# Nanobody substitutions at a lysine-bearing surface of Csx3

The site on the CRISPR-associated protein Csx3, from Bacteroidota, posed a problem of mixed chemistry. Leucines and prolines lay among lysines and acidic residues, so a binder had to cover nonpolar surface while accommodating charges of both signs. All structures and binding effects described here were computed rather than measured, and could be mistaken.

Target sequence: MHFELKEDEKWVVIHFEGEGIILPEELRTISPPDLVKLKLSHKGVVLSGRGPVWLYSFLTHFYHPAAFIATFDTHLNKAVVTSSHVSGFSEGDILEL

Starting nanobody: QVQLVESGGGLVQAGGSLRLSCAASGSISNADVIGWYRQAPGKQRELVAAILSGGSLFYADSVKGRFTLSRDNAKNTVYLQMNSLKPEDTAVYYCNVDIGGDYWGQGTQVTVSS

Predicted starting complex, target first:
Amino acid sequence: MHFELKEDEKWVVIHFEGEGIILPEELRTISPPDLVKLKLSHKGVVLSGRGPVWLYSFLTHFYHPAAFIATFDTHLNKAVVTSSHVSGFSEGDILEL
Amino acid sequence: QVQLVESGGGLVQAGGSLRLSCAASGSISNADVIGWYRQAPGKQRELVAAILSGGSLFYADSVKGRFTLSRDNAKNTVYLQMNSLKPEDTAVYYCNVDIGGDYWGQGTQVTVSS
Repeated sequence: MHFELKEDEKWVVIHFEGEGIILPEELRTISPPDLVKLKLSHKGVVLSGRGPVWLYSFLTHFYHPAAFIATFDTHLNKAVVTSSHVSGFSEGDILEL
Repeated sequence: QVQLVESGGGLVQAGGSLRLSCAASGSISNADVIGWYRQAPGKQRELVAAILSGGSLFYADSVKGRFTLSRDNAKNTVYLQMNSLKPEDTAVYYCNVDIGGDYWGQGTQVTVSS
């Protein structure tokens, strides 16, 4: 499992890619970018990548300290805010990447 | 207390290379974070590259494949090898080490001319 970062002014896109089918046990060994340590936790997080629902649930919990959380929707070609700790971003808001 | 001193910046033509160095006054082998950040005039400071204590290595999308972060723990030195430089890479580059405290260097200017 590989993670890539793309920093924007108000958010960071966290893109994840696996080398095939991800197994649940891999949750114990993956190392998502720690935004607190990287000095990026003041920004929102946009999760992007192909993966099962339980991987998205895990990553959403992992990034709960972020200003807000959004997920990229390939049909919309945009990100949808799913939770927020800051004014200016609310659940259901659409972000252009 | 750890002091960090960057060097290796300068003026270079697009397509060129530079190697930045960050000399630490003490051991960096147990650092939680070792990284490089940059700030262009009128822009926010942004992450360029970082390595975390677990060995995870992250690069900004704009520098991936062109820049390489490394370290020499015996010399207490952090490096950023910058290849295929572009005018957009022009910035002040800052070394950051988090080891029982958050330490920053004074910065080194990198200027890439077209």

Numbering is sequential along each chain, without an antibody numbering scheme. Each substitution was made in the nanobody and compared with the baseline, the best design up to that point.

In the starting model, binder V33 and L52 lay against target K37 and L38, respectively, and binder Y37 hydrogen-bonded to the backbone of L38. Binder N96, D102 and W104 surrounded target K39, while binder F58 rested on target L5 and P33.

## Trial 1: D102G

Applied to the starting binder, D102G was predicted to be severely detrimental to binding. D102, in CDR3, had formed a salt bridge with target K39, and the glycine variant could not be placed reliably on the target. Loss of the charge pair was a likely cause, though glycine may also have loosened the loop.

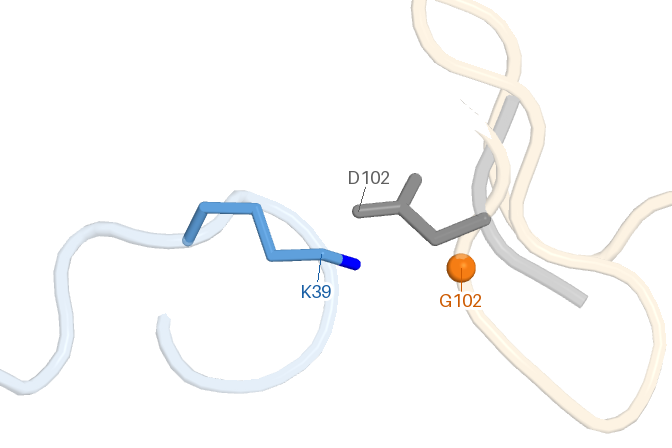
Binder D102G beside target K39, with the old side chain in gray, the new residue in orange and target residues in blue. These views use one predicted model apiece and draw its polar contacts as dashes; the text counts only contacts that most of the models share.

## Trial 2: F58H

The thing to know about F58H is that it left the predicted interaction about as strong as before. In CDR2, histidine kept phenylalanine's contact with target L5 but lost target P33. The binder shifted, bringing its D32 and D98 against target K37, with D32 forming a salt bridge. Binder L47 lost its backbone hydrogen bond to target E7, binder D61 left target K6, and a like-charge approach between binder E46 and target E7 disappeared. Gains and losses apparently cancelled, and F58 stayed.

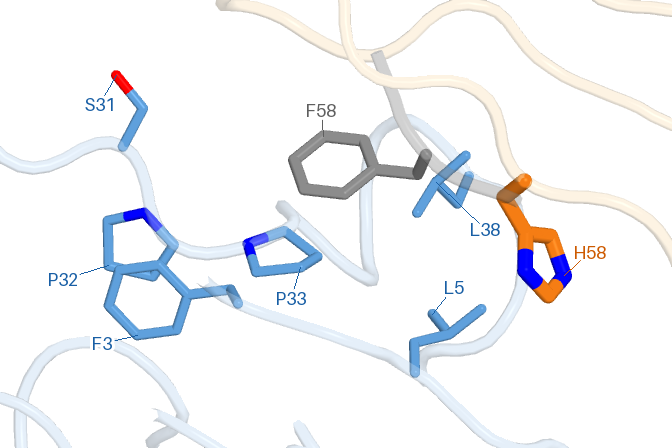
Binder F58H with target F3, L5, S31, P32, P33 and L38.

## Trial 3: V33W

The change was V33W, and the modelled hold on the target became far looser. The CDR1 valine had sat against target K37, whereas tryptophan gave no dependable binding arrangement. The bulky indole probably needed more room than this position offered.

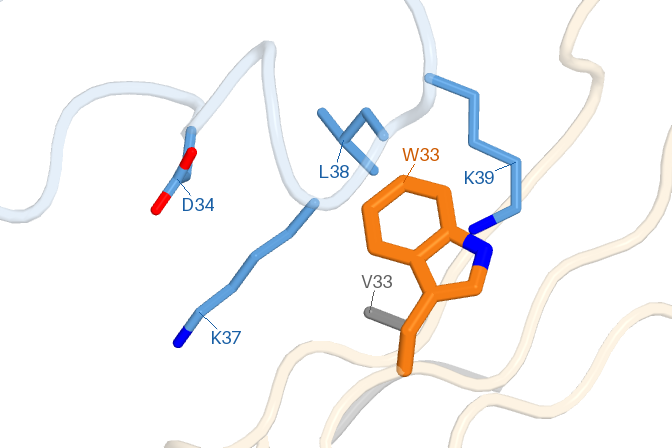
Binder V33W, laid onto the baseline pose, with target D34, K37, L38 and K39.

## Trial 4: A50G

In this binder, A50G was predicted to harm binding. A50, in CDR2, had only grazed target L38, yet the glycine variant's position on the target was uncertain. So slight a contact did not explain the loss, and added backbone flexibility may have contributed.

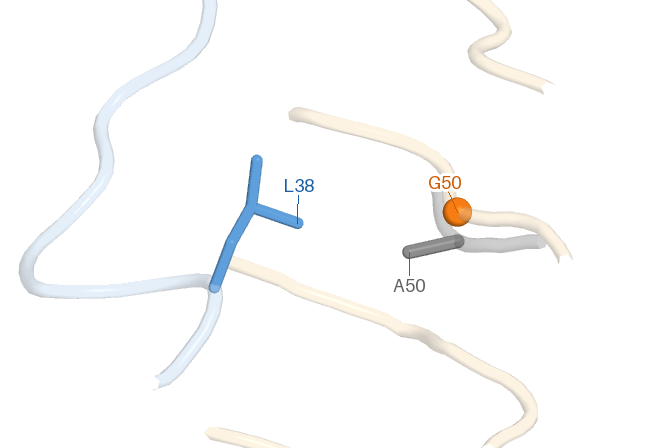
Binder A50G beside target L38.

## Trial 5: S29A

S29A left the computed interaction essentially alone. Neither serine nor alanine at this CDR1 position made a persistent target contact, so the hydroxyl appeared to add little. The baseline kept S29.

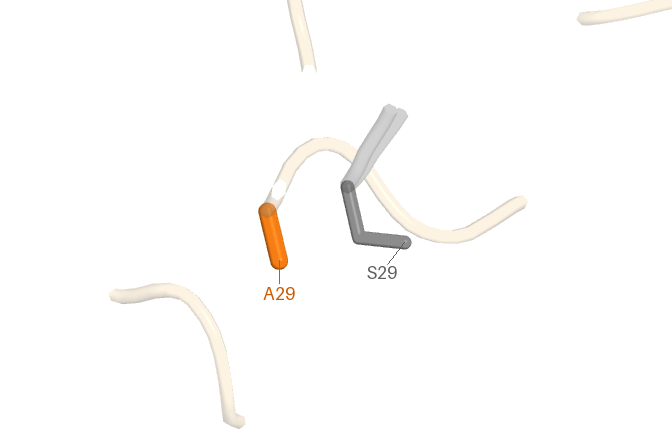
Binder S29A, with no target residue near enough to draw.

## Trial 6: F58L

With F58L, the predicted hold was neither tighter nor looser. Leucine preserved the contacts with target L5 and P33 and reached target F3. Binder L47 also met target L5, and binder D32 settled against target K37 in a salt bridge. An aromatic ring thus seemed dispensable here, but the extra contacts brought no clear advantage, and F58 remained.

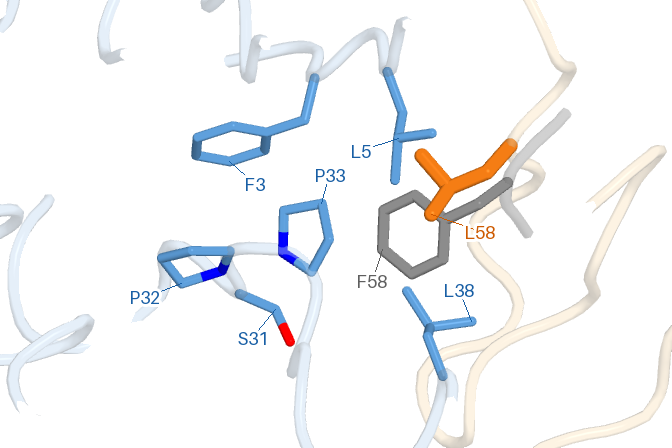
Binder F58L with target F3, L5, S31, P32, P33 and L38.

## Trial 7: D98W

Applied to the baseline, D98W was predicted to benefit binding. The CDR3 aspartate had only brushed target K39, while tryptophan lay against target K37. An indole suits lysine, whose long hydrocarbon stem can rest along the ring face.

The binder shifted, with its D32 contacting and salt-bridging K37 and its V33 reaching target L38. Binder F58 left target P33, and both the hydrogen bond from binder L47 and the like-charge approach from binder E46 to target E7 were lost. Because the D32 bridge had appeared in trials 2 and 6 without a gain, the new nonpolar contacts probably mattered. W98 entered the baseline.

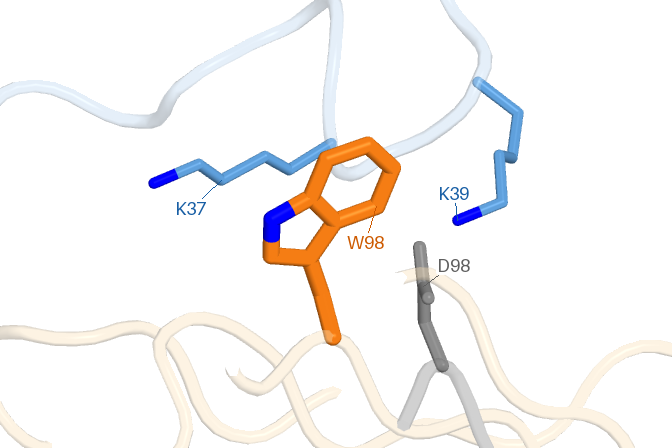
Binder D98W with target K37 and K39.

## Trial 8: V33E

V33E greatly weakened the predicted interaction. Valine now touched both target K37 and L38, and glutamate yielded no trustworthy complex. Although an acid might have paired with K37, a longer, charged side chain apparently fitted poorly in this close-packed spot.

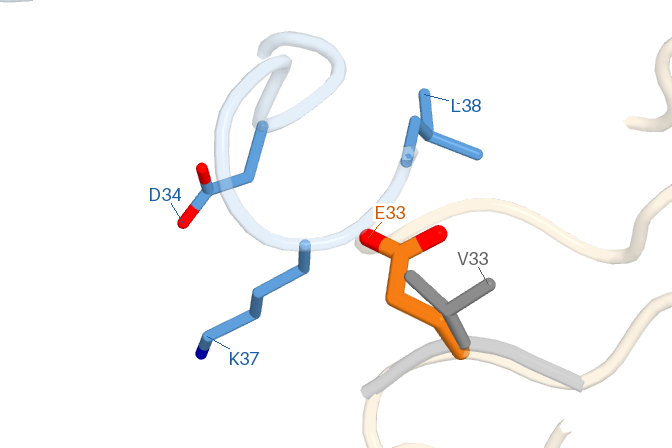
Binder V33E, laid onto the baseline pose, with target D34, K37 and L38.

## Trial 9: D102Q

The substitution was D102Q, and the computed grip was much looser. Glutamine could offer hydrogen bonds but could not reproduce the salt bridge to target K39, and no reliable placement emerged. Together with D102G, this suggested a need for the negative charge, or for aspartate's particular geometry.

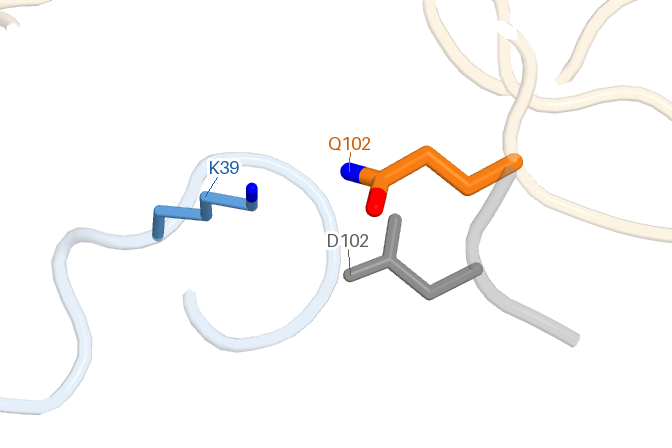
Binder D102Q beside target K39.

## Trial 10: D32I

On this baseline, D32I was predicted to be highly detrimental. The CDR1 aspartate had both touched target K37 and paired with its charge, while the isoleucine variant had no well-defined bound position. Nonpolar bulk seemed unable to replace an acid at the lysine's amino group.

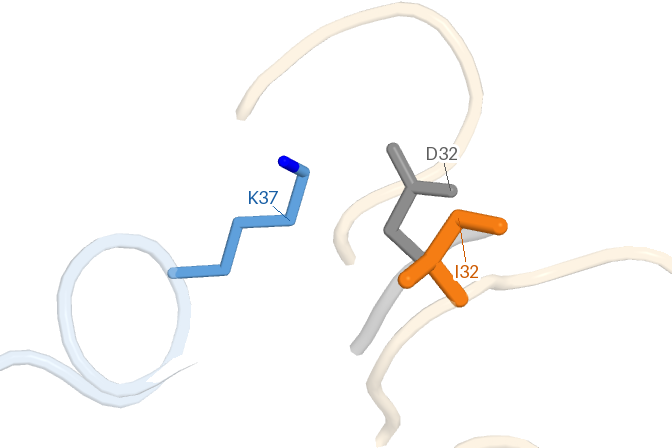
Binder D32I beside target K37.

## Trial 11: F58N

F58N sharply weakened the modelled interaction. Phenylalanine had rested on target L5, and asparagine left the complex uncertain. Histidine and leucine had both maintained that contact, so the small, polar amide probably offered too little packing surface.

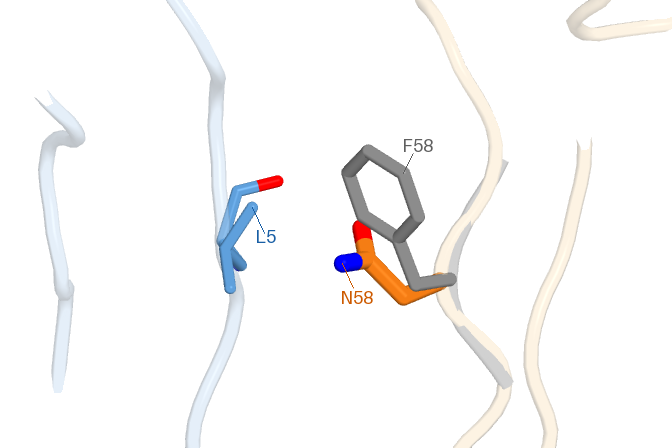
Binder F58N, laid onto the baseline pose, beside target L5.

## Trial 12: W98E

After W98E, the predicted hold was looser. Glutamate traded tryptophan's contact with target K37 for a salt bridge to target K39. The binder shifted and its L47 regained the hydrogen bond to target E7, but its D32 lost K37 and its V33 lost target L38. With both acids tried here faring worse than tryptophan, covering K37 appeared more valuable than another charge near K39. W98 stayed.

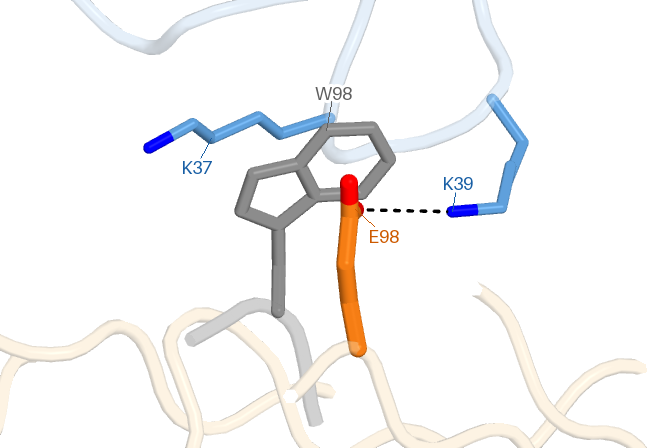
Binder W98E with target K37 and K39.

## Trial 13: V33M

V33M was predicted to be very damaging to binding. Valine's contacts with target K37 and L38 gave way to a complex that could not be modelled with confidence. Methionine is nonpolar, so polarity alone could not account for the results at this position. All three replacements were longer than valine, suggesting a need for a compact shape.

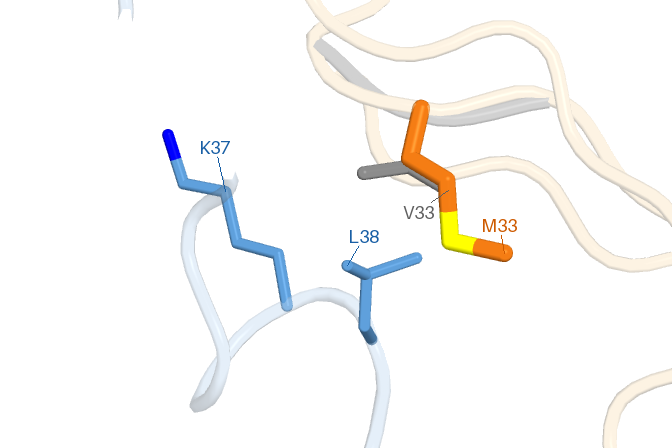
Binder V33M, laid onto the baseline pose, with target K37 and L38.

## Trial 14: S53E

The thing to know about S53E is that it strengthened the predicted interaction. The CDR2 serine had made only glancing contact with target S31, whereas glutamate formed a salt bridge with target K37. Its length and charge probably let it join binder D32 at that lysine without displacing other contacts. E53 was carried forward alongside W98.

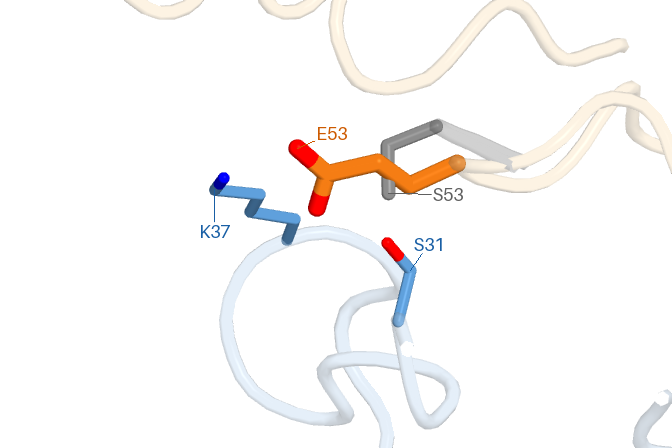
Binder S53E with target S31 and K37.

## Trial 15: L52F

The change was L52F, and the modelled hold loosened. The CDR2 leucine had lain against target L38, while phenylalanine met target P33 instead. The ring apparently exchanged a well-fitted contact between leucines for a less useful one, and L52 was retained.

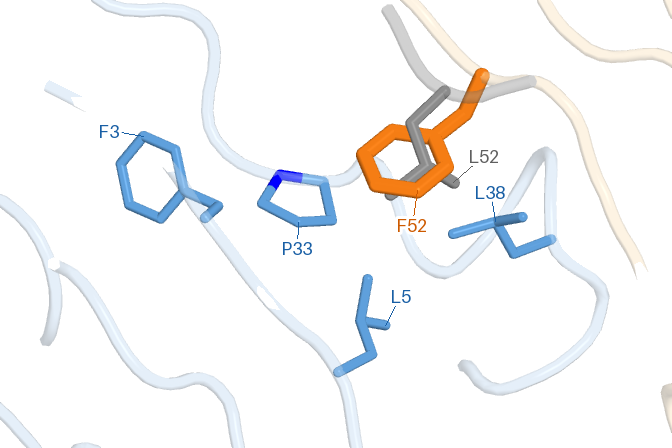
Binder L52F with target F3, L5, P33 and L38.

## Trial 16: F58H

Applied to the baseline carrying W98 and E53, F58H was predicted to benefit binding. Histidine kept the packing against target L5 and added a hydrogen bond to its backbone, which phenylalanine's ring cannot provide.

That bond had been absent in trial 2, where the same substitution was neutral. The intervening changes may have positioned the ring better, and by now F58 had no contact with target P33 to lose. H58 joined the baseline.

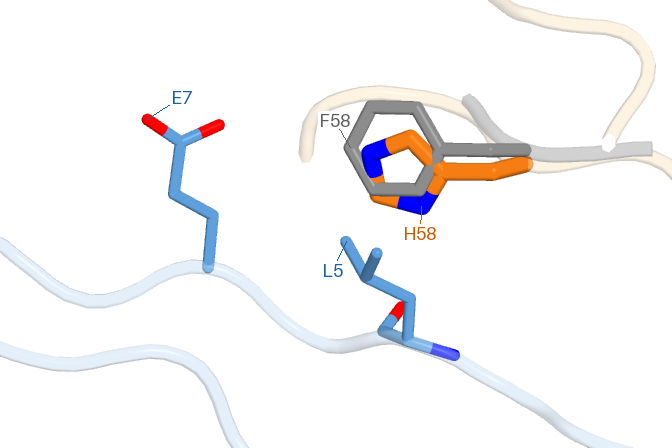
Binder F58H with target L5 and E7.

## Trial 17: L57I

L57I made no appreciable difference to the predicted interaction. Despite adjoining H58 in CDR2, neither isomer consistently touched the target, so their different branching probably had nothing to act on. L57 stayed.

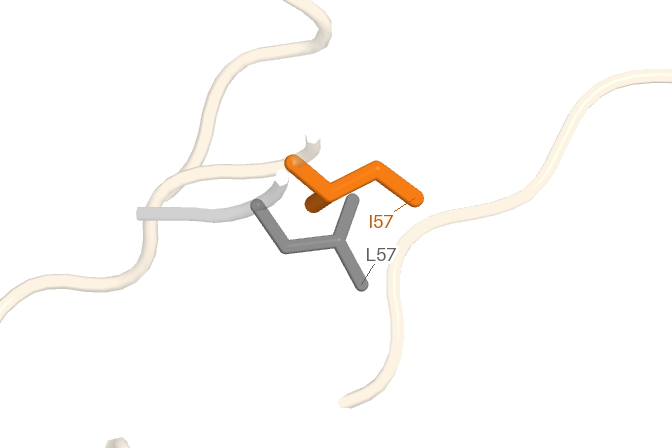
Binder L57I, with no target residue near enough to draw.

## Trial 18: S29A

With S29A on the updated baseline, the computed hold was again neither tighter nor looser. As in trial 5, neither residue engaged the target steadily, and serine was kept.

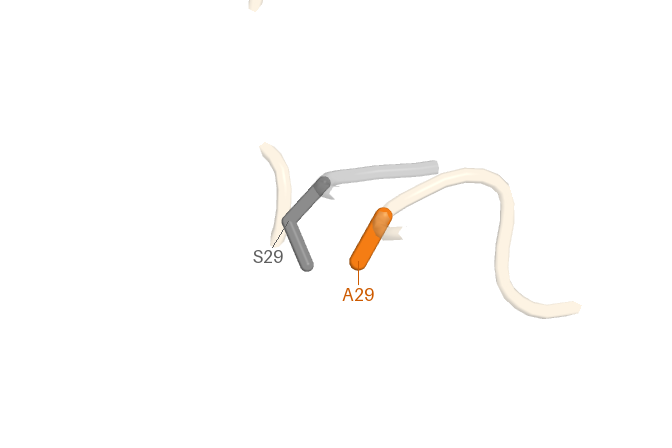
Binder S29A, with no target residue close enough to show.

## Trial 19: I34M

In this binder, I34M was predicted to be neutral for binding. Neither side chain at this CDR1 position made lasting target contact, which may explain why methionine was tolerated here but not at neighboring position 33. The baseline kept I34.

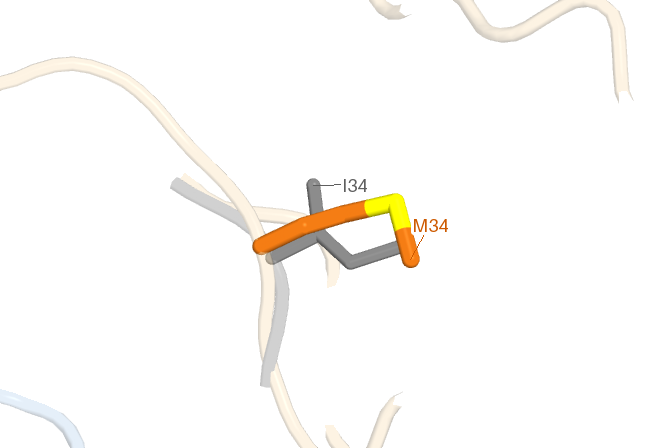
Binder I34M, with no target residue near enough to draw.

## The resulting design

The best design, from trial 16, combined D98W, S53E and F58H. It was predicted to bind far better than the starting nanobody, although its interface was modelled with only moderate confidence.

Final sequence: QVQLVESGGGLVQAGGSLRLSCAASGSISNADVIGWYRQAPGKQRELVAAILEGGSLHYADSVKGRFTLSRDNAKNTVYLQMNSLKPEDTAVYYCNVWIGGDYWGQGTQVTVSS

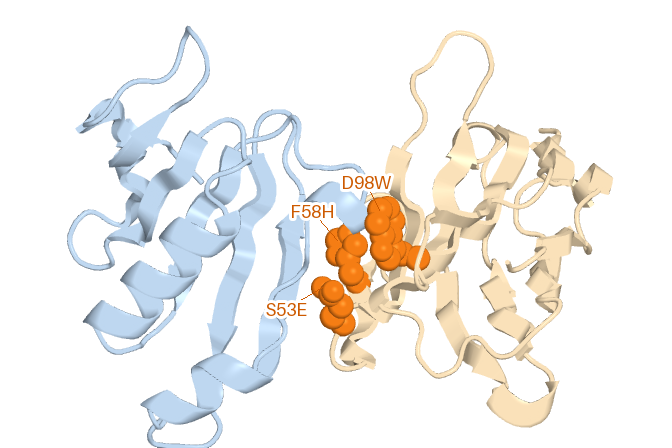
The final complex, with the target in pale blue, the binder in pale orange and side chains that differ from the start as orange spheres.

## What the predictions favored

The interface centered on target K37, L38 and K39. At K37, the predictions favored acids at binder positions 32 and 53, with tryptophan at 98 for packing. Binder E53 also lay near target D34, a possible source of repulsion. At K39, they favored binder D102. Binder N96, Y37 and W104 also contacted that lysine, and Y37 hydrogen-bonded to the L38 backbone, but these three were never varied.

Target L38 was best served by compact V33 and aliphatic L52 on the binder. At target L5, binder position 58 needed enough surface to pack, and histidine was preferred once it could also bond to the backbone.

The predictions argued against removing the acids at binder positions 32 and 102, lengthening the side chain at 33, or introducing glycine at 50, phenylalanine at 52, asparagine at 58 or an acid at 98. Conservative substitutions at 29, 34 and 57, which lacked stable target contacts, offered no predicted gain.